Reshaping a nanobody interface with Cas4

The surface covered by this nanobody is the exposed edge of a β-sheet, together with neighbouring loops and helices. It belongs to the target, the CRISPR-associated exonuclease Cas4 from Chloroflexota.

Target sequence: MPPWAQGWQGGRAKMFSVTDLKQAVYCERIPYFDRCLPGLSVLKTPKMAEGAIQNETEEDRERRRSLRAYGLQRGARRYEVALASERLGLSGVLDMLITVEEDGAVVERIPVDYKNADPRPGGVAGWHGSEVWRNWRMQLAAYAVLVEDAWPDDPPVRRGFIYAIPVGRAFEVEMTDALRARARGLPERLRDMVEREIMPEAPDDRRRCSACEYRRFCNDI

Starting binder sequence: DVQLVESGGGLVHPGGSLRLSCAASGRTSRLLAMGWFRQAPGKDREFVAAIIWIGDLRYYADSVQGRFTISRDNDKNSVYLQMNSLKPEDTAVYYCAALKPGFSLNSASDYEYWGRGTQVTVSS

Predicted structure:
């Protein structure tokens, strides 16, 4: 491989997206099927993007949104931020990054992930224990560790936000040492699974399987 | 330094297809993504599509989702844009661009390297 292509060739077996980590929290069999049984992933819409870049409508609203929505008086915002770590084998595009400077030094970088969903069937407190919230926290933590690797001399990422567009609110997520450590460890675990071609166990809670695109195949094995 | 060279533009009827190519050369090891922007007369450059080489992640503007496919060649330092179901509003100069980590995928001002552009004309 030419030297310029080595980071670009991390591909299916060695490199994961933030979306893969989110899916692994849902069910580790999904990234296993995607990587070890590529004939199945053709059934999932082979031209599907990892995410559509929304037109500028939500970005325009964000530019006008007060930083006090995030509990901040100041900060520079950057949108659709491309991030990768070859060391972690992880990449993704973060919806928004807030950078806070004091006296010319960065004191905080805060990842923000937009969700076009209302996770509140019984209110905010009711959704914190849901599997949806668990997936969203892991996704945000994956962005947090990517931010840390992109700027290793800056302070660790200690919080992020999930902005629920239909609700019009930002929800703070604490980036605990444990959560960041899980996000850093998960790509290696998935890499081991894929390289060894060992199908993981199905999730203990099979209620999540009703919406899975691999449900019929998974039931037949 | 990085140089980007586009090719494959042309004139096509509505509903037709074109395939754009972008060859990158030089010091490409610091790049994270390559993508396409377009600029119609009298308008700002707008994001079309990008691919992040690490993980092979593909991103599209809403206006082209489902019609355009970005891809790369494993053996060459090149990206491609397959444009299907072309519409008159797709008429523009298409630019290849390259992005370093930590910068905005859809902001033209964040891309450090640019090609000279290739004209795509969709004529009804």
């Amino acid at each position: 491989m030419p030297p310029w292509a080595q980071g670009w060739q991390g591909g299916r077996a060695k490199m994961f997206s933030v979306t893969d980590l989110k899916q692994a929290v849902y069910c580790e069999r999904i990234p296993y099927f995607d990587r070890c049984l590529p004939g199945l992933s053709v059934l999932k819409t082979p031209k599907m993007a990892e995410g559509a870049i929304q037109n500028e409508t939500e970005e325009d609203r964000e530019r006008r949104r007060s930083l006090r929505a995030y509990g901040l008086q100041r900060g520079a915002r950057r949108y659709e931020v491309a991030l990768a770590s070859e060391r972690l084998g992880l990449s993704g595009v973060l919806d928004m990054l807030i950078t806070v400077e004091e006296d010319g030094a960065v004191v905080e970088r805060i990842p923000v992930d937009y969700k076009n969903a209302d996770p509140r069937p019984g209110g905010v407190a009711g959704w914190h224990g849901s599997e949806v919230w668990r997936n969203w926290r892991m996704q945000l933590a994956a962005y947090a560790v990517l931010v840390e690797d992109a700027w290793p001399d800056d302070p660790p990422v200690r919080r992020g936000f999930i902005y629920a567009i239909p609700v019009g609110r930002a929800f703070e997520v604490e980036m605990t040492d444990a959560l960041r450590a899980r996000a850093r460890g998960l790509p290696e675990r998935l890499r081991d699974m894929v390289e060894r071609e060992i199908m993981p166990e199905a999730p203990d809670d099979r209620r999540r399987c009703s919406a899975c695109e691999y449900r019929r195949f998974c039931n037949d094995i | 330094d990085v140089q980007l060279v586009e090719s494959g533009g042309g004139l096509v009827h509505p509903g037709g297809s074109l395939r754009l190519s972008c060859a990158a050369s030089g010091r490409t090891s610091r790049l994270l993504a390559m993508g396409w922007f377009r600029q119609a007369p009298g308008k700002d450059r707008e994001f079309v599509a990008a691919i992040i080489w690490i993980g092979d992640l593909r991103y599209y503007a809403d206006s082209v989702q489902g019609r355009f496919t970005i891809s790369r060649d494993n053996d060459k330092n090149s990206v491609y844009l397959q444009m299907n179901s072309l519409k008159p509003e797709d008429t523009a100069v298409y630019y290849c661009a390259a992005l370093k980590p930590g910068f905005s995928l859809n902001s033209a001002s964040d891309y450090e390297y640019w090609g000279r552009g290739t004209q795509v004309t969709v004529s009804s």

All structures here are computer models, and effects on binding are predicted from them, not measured. Residues are numbered sequentially along each chain, without an antibody numbering scheme. Each candidate mutates the best design so far, initially the starting binder.

Candidate 1. L31F + W53F + G102F replaces Leu31 and Trp53, which rest against target Trp8, and CDR3's Gly102, whose backbone pairs with target Ala82. Predicted affinity worsens sharply. No reliable binding pose emerges, so the cause is uncertain, though a ring in place of glycine may crowd the strand pairing.

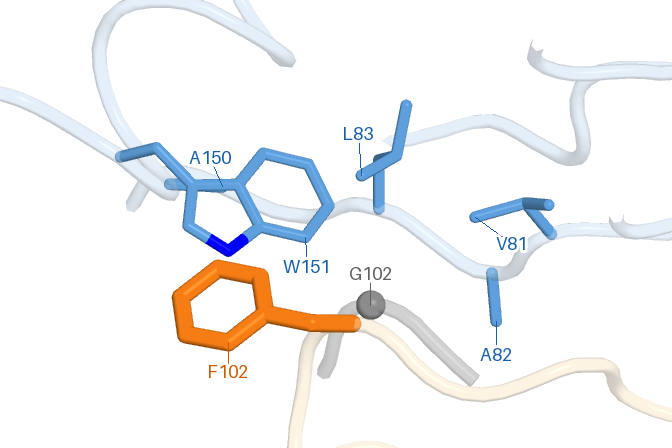
G102F near target Val81, Ala82 and Leu83, with the old side chain gray, the new one orange and target residues blue. Each close-up shows one of several predicted models, with close polar atoms joined by dashes; the discussion ignores those that don't recur across predictions.

Candidate 2. L57P + Y59H alters CDR2, where Leu57 touches target Ser17 and Glu50, and Tyr59 touches target Glu50, Gly51, Ile53 and Val93. With these mutations introduced, modelled affinity falls steeply. The binder cannot be placed with confidence; proline may distort the backbone, and histidine offers less nonpolar surface.

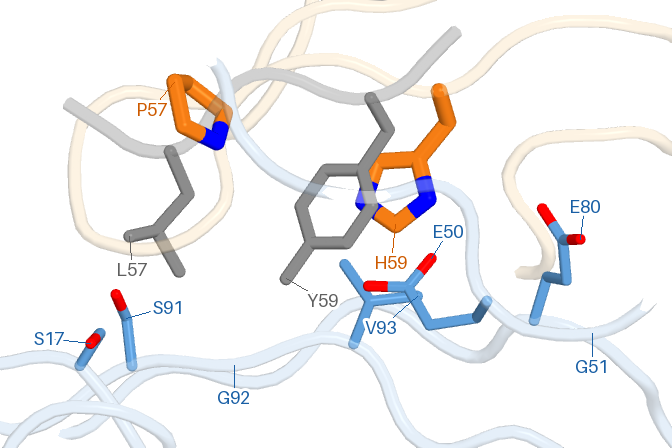
Y59H and L57P beside target Ser17, Glu50 and Val93.

Candidate 3. The binder is changed by I52V + I54V + S104V. Ile52 grazes the target around Gly92, Ile54 meets target Met15 and Ser91, and Ser104 hydrogen-bonds to the backbone of target Tyr79. What follows for predicted binding is severe impairment. There is no dependable pose to inspect, but valine lacks the hydroxyl that Ser104 uses.

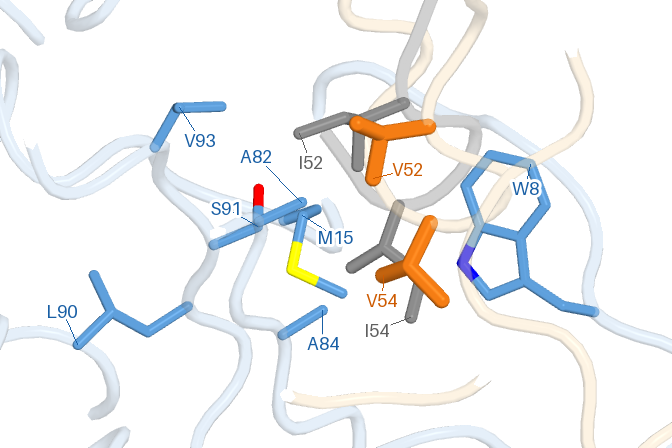
I54V and I52V near target Met15, Ser91 and Val93.

Candidate 4. G55T + L105E changes Gly55, which skims target Met15, and Leu105, which pairs with the backbone of target Glu80 and covers target Ala82 and Val93. In computed binding, the advantage goes heavily to the best design so far. The pose is unresolved, plausibly because a carboxylate suits neither the nonpolar patch nor the neighbouring acid.

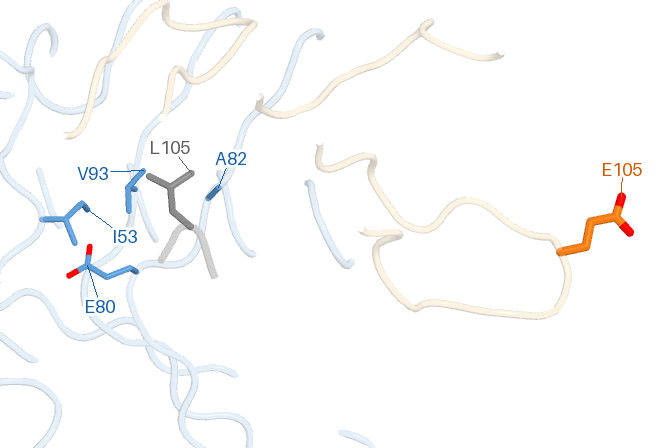
L105E overlaid on the earlier pose, near target Glu80, Ala82 and Val93.

Candidate 5. T28M + L32I + S104Y alters Thr28, which brushes target Trp4 and Trp8, Leu32, which lies across target Ala82 to Ala84, and Ser104, the partner of target Tyr79. Predicted binding comes out much weaker. No trustworthy pose is found, and loss of the serine's hydrogen bond is again one possible cause.

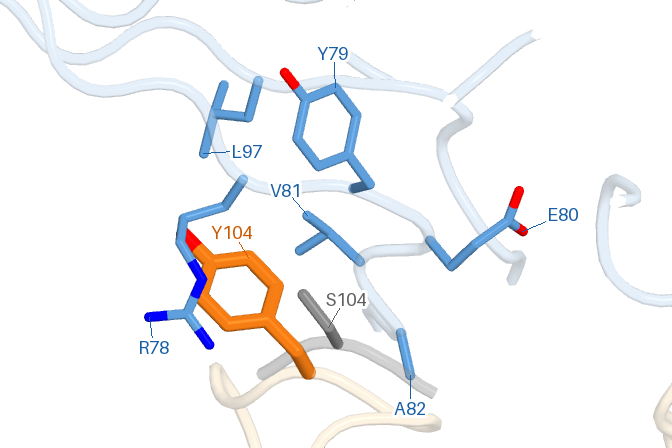
S104Y beside target Arg78, Tyr79 and Glu80.

Candidate 6. S29D + L105H replaces Ser29, at the fringe of target Trp4, and the leucine covering target Ala82 and Val93. Expected affinity worsens. Asp29 only grazes target Trp8. His105 keeps the backbone pairing and adds a hydrogen bond to target Glu80, but leaves the nonpolar patch. The binder shifts, and its Phe47 and Leu57 lose their packing too, suggesting that the polar gain does not repay the lost contact.

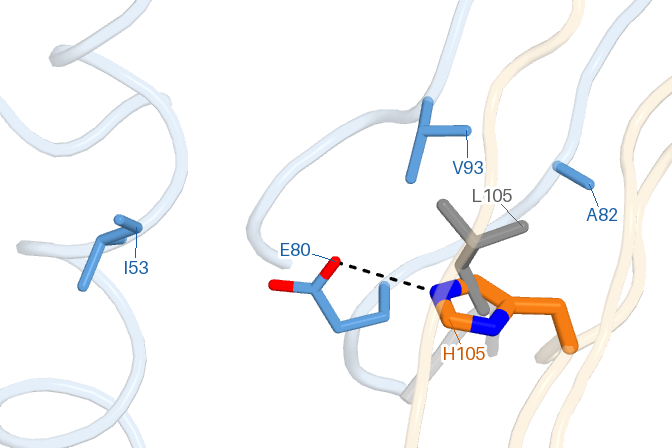
L105H among target Ile53, Glu80, Ala82 and Val93.

Candidate 7. T28R + I54Y + G102K enlarges Thr28 near target Trp4, Ile54 on target Met15 and Ser91, and Gly102 opposite target Ala82. With these in place, predicted affinity drops a long way. No convincing complex forms in the model, perhaps because the backbone pairing leaves little room for lysine.

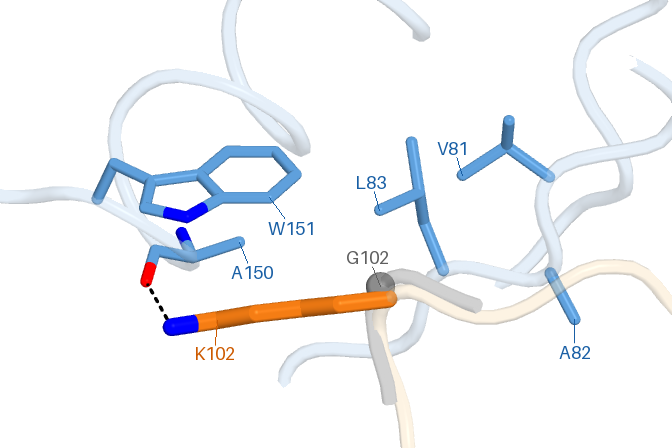
G102K near target Ala82, Leu83 and Trp151.

Candidate 8. L105N + N106K changes the leucine over target Ala82 and Val93 together with Asn106, which touches target Ile53 and Glu80 and hydrogen-bonds to target Glu59. The computed consequence is a large impairment of binding. The new contacts are uncertain, but a polar amide probably substitutes poorly for leucine on nonpolar surface.

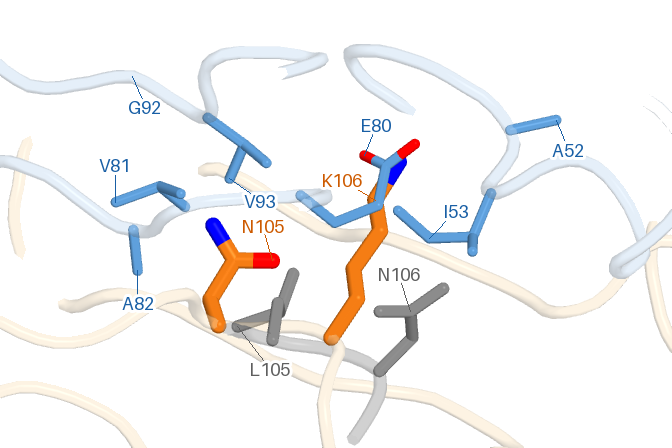
N106K and L105N overlaid on the earlier pose, near target Ile53, Glu80 and Val93.

Candidate 9. L99Y + N106M alters CDR3 at Leu99, which scarcely reaches target Ala82, and Asn106, the partner of target Glu59. Predicted binding favors the best design so far by a wide margin. Without a credible pose, contacts cannot explain the result.

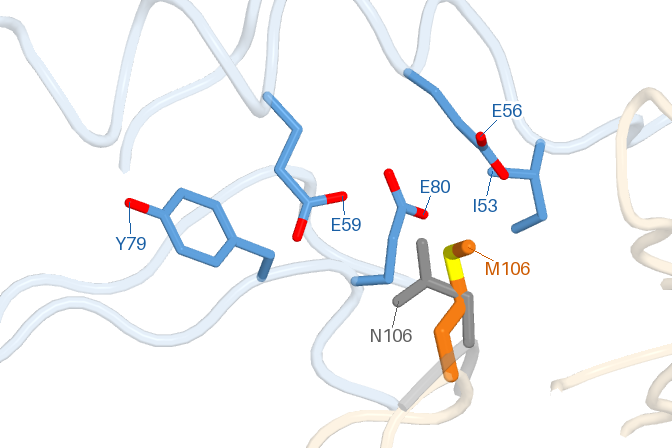
N106M near target Ile53, Glu59 and Glu80.

Candidate 10. G55Q + F103Y replaces the glycine near target Met15 and Phe103, whose backbone pairs with target Ala82. Modelled binding comes out about equal, so the starting design stays. Gln55 lies along target Met15 to Ser17 and hydrogen-bonds to the Met15 backbone, while Tyr103 keeps the pairing and reaches target Arg78. These gains may be offset because binder Phe47, Ile54 and Leu57 lose contacts and binder Asp62 approaches the like-charged target Glu56.

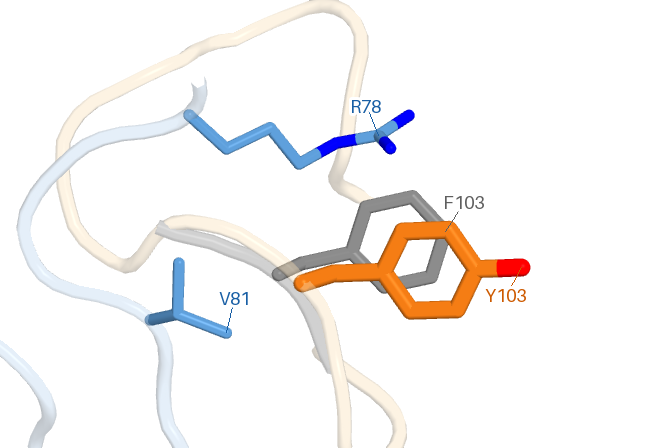
F103Y beside target Arg78 and Val81.

Candidate 11. I54K + G55V changes neighbours in CDR2: Ile54, against target Met15 and Ser91, and Gly55, in light contact with that methionine. Predicted affinity improves, and both mutations are carried forward. Lys54 still touches target Met15 and forms a salt bridge with target Glu86, while Val55 nestles against target Met15, Phe16, Ser17 and Ser91. Together these seem to outweigh contacts lost at target Glu50 and Ile53 and the approach of binder Asp62 to target Glu56.

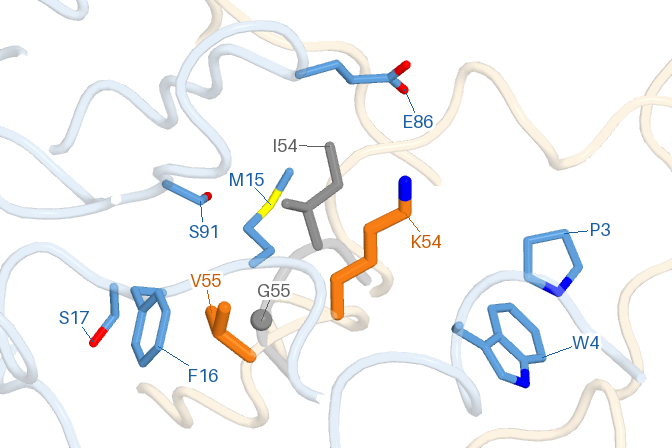
I54K and G55V near target Met15, Phe16, Ser17, Glu86 and Ser91.

Candidate 12. L57F + Y59F + S104I alters Leu57 on target Ser17, Tyr59 on target Ala52, Ile53 and Val93, and Ser104, still bonded to target Tyr79. With these introduced, computed affinity falls far below that of candidate 11. The pose is unreliable; as in candidates 3 and 5, a bulkier residue at 104 may disturb the strand edge.

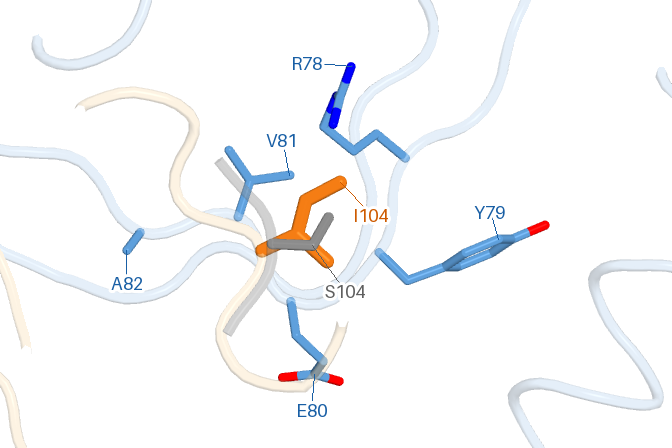
S104I overlaid on the earlier pose, beside target Arg78 to Ala82.

Candidate 13. Y59G + G102L + L105F removes the ring lying on target Ala52, Ile53 and Val93, and enlarges the residues paired with target Ala82 and Glu80. Severe impairment of binding is predicted. The model settles on no clear pose, so a gap under CDR2 and crowding along CDR3 both remain possible causes.

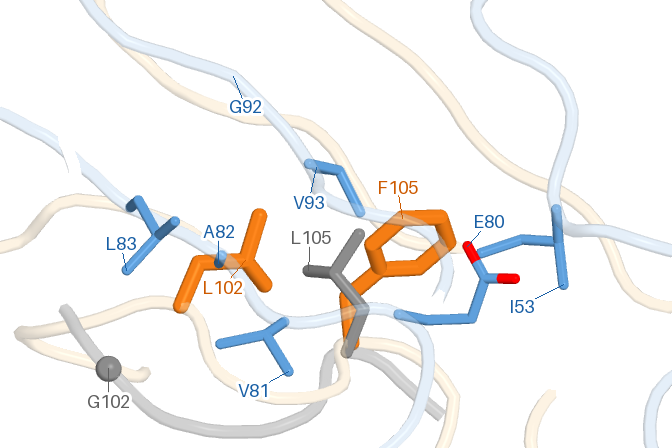
L105F and G102L overlaid on the earlier pose, near target Glu80, Ala82 and Val93.

Candidate 14. I52F + F103H + L105I changes Ile52 and Leu105, both now on target Val93, and Phe103, paired with target Ala82. The advantage in expected binding stays with the best design so far. Yet His103 and Ile105 preserve the earlier contacts, and Phe52 adds target Ala82 and Ser91. The contacts do not account for the loss.

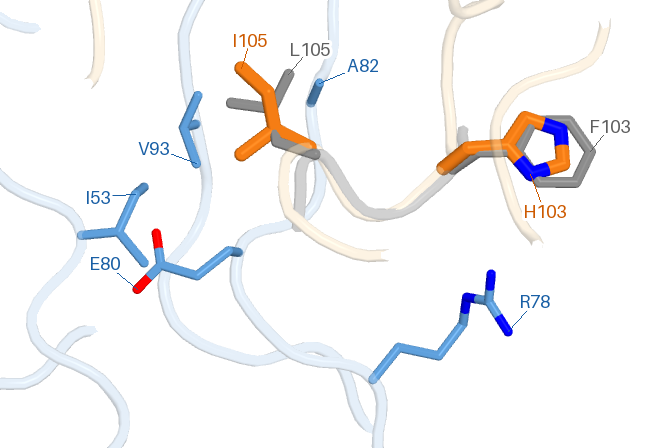
L105I and F103H near target Arg78, Glu80, Ala82 and Val93.

Candidate 15. L32A + I52L + D56G replaces CDR1's Leu32 on target Ala82 to Ala84, Ile52 on target Val93, and Asp56, which has no lasting target contact. Predicted binding comes out stronger than for candidate 11, and all three are kept. Ala32 touches only target Ala82, and Leu52 spans target Gly92 and Val93. The binder shifts, bringing its Phe103 onto target Arg78 and its Asn77 off target Trp4. Trimming side chains may let it seat better, though no mutation can be credited alone.

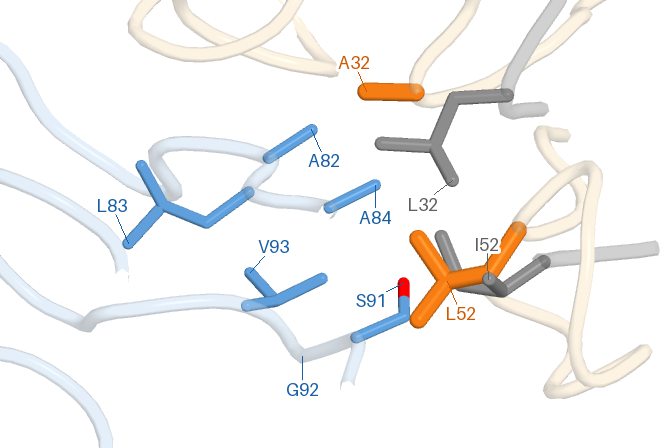
L32A and I52L near target Ala82 to Ala84, Gly92 and Val93.

Candidate 16. K54L + N106R replaces Lys54, which touches target Met15 and bridges to target Glu86, and Asn106, which bonds to target Glu59 and rests on target Glu80. Modelled affinity improves, making this the best design so far. Leu54 lies along target Ala84, Ser85 and Glu86, Arg106 forms a salt bridge with target Glu80, and binder framework Asn74 gains a hydrogen bond to the backbone of target Gln9. The new packing and a charge pair beside the paired strands probably outweigh the bridge given up.

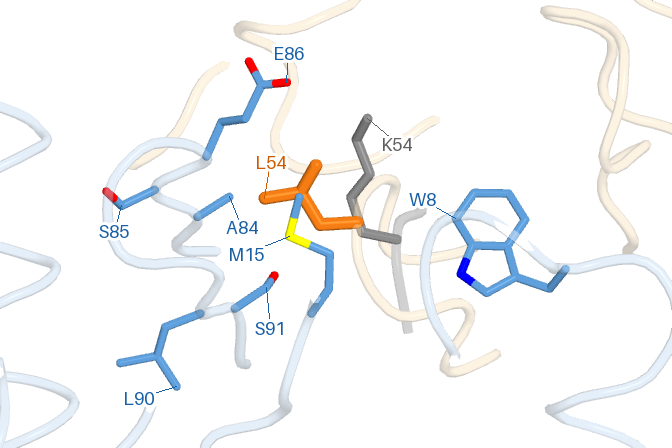
K54L near target Met15, Ala84, Ser85 and Glu86.

Candidate 17. V55M + R58L + P101F changes Val55, seated against target Met15 to Ser17 and Ser91, Arg58, now without a stable target contact, and Pro101, which skims target Ala82 to Ala84 and Ala150. With these introduced, predicted affinity falls sharply. Met55 keeps the valine's partners and adds target Trp8, while Phe101 presses on target Leu83 and Ala84. However, the binder moves, parting its Leu54 from target Ala84 and its Asn74 from target Gln9. The added bulk may buy local contact at the expense of overall fit.

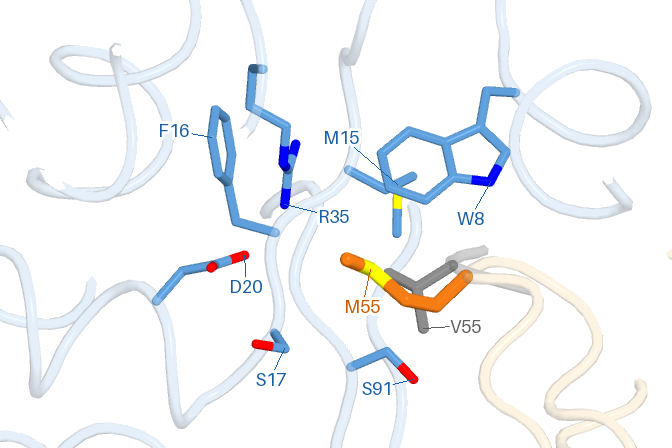
V55M near target Trp8, Met15, Phe16, Ser17 and Ser91.

The best design overall is candidate 16, which differs from the start by L32A + I52L + I54L + G55V + D56G + N106R. Its interface is modelled with confidence, and its predicted binding is far stronger than the starting design's.

Final sequence: DVQLVESGGGLVHPGGSLRLSCAASGRTSRLAAMGWFRQAPGKDREFVAAILWLVGLRYYADSVQGRFTISRDNDKNSVYLQMNSLKPEDTAVYYCAALKPGFSLRSASDYEYWGRGTQVTVSS

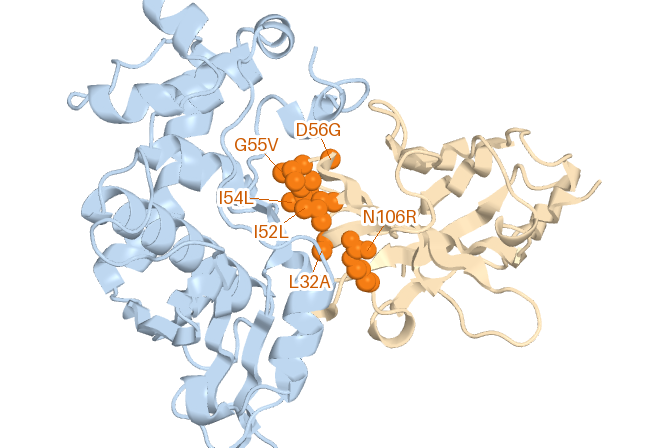
The final complex, with the target pale blue, the binder pale orange and side chains that differ from the start as orange spheres.

Against this target, the predictions favor a CDR3 whose residues 102 to 105 hydrogen-bond along the backbone of target Tyr79 to Ala82. They favor keeping binder Gly102, Ser104 and Leu105, and also Tyr59 over target Val93: every candidate replacing one of these fares worse, although always alongside other mutations. Complementary side chains flank the pairing, with binder Arg106 facing target Glu80, and binder Phe103 and Asp110 meeting target Arg78.

Elsewhere, the predictions prefer modest aliphatic side chains on the binder: Ala32 on target Ala82, Leu52 on target Gly92 and Val93, Leu54 along target Ala84 to Glu86, and Val55 against target Met15 to Ser17. In this pose, binder Arg72 and Asn74 engage the target around Trp8 and Gln9. The models discourage polar residues at binder position 105, bulk at 102 or 104, and large side chains that add contacts while displacing the rest of the interface.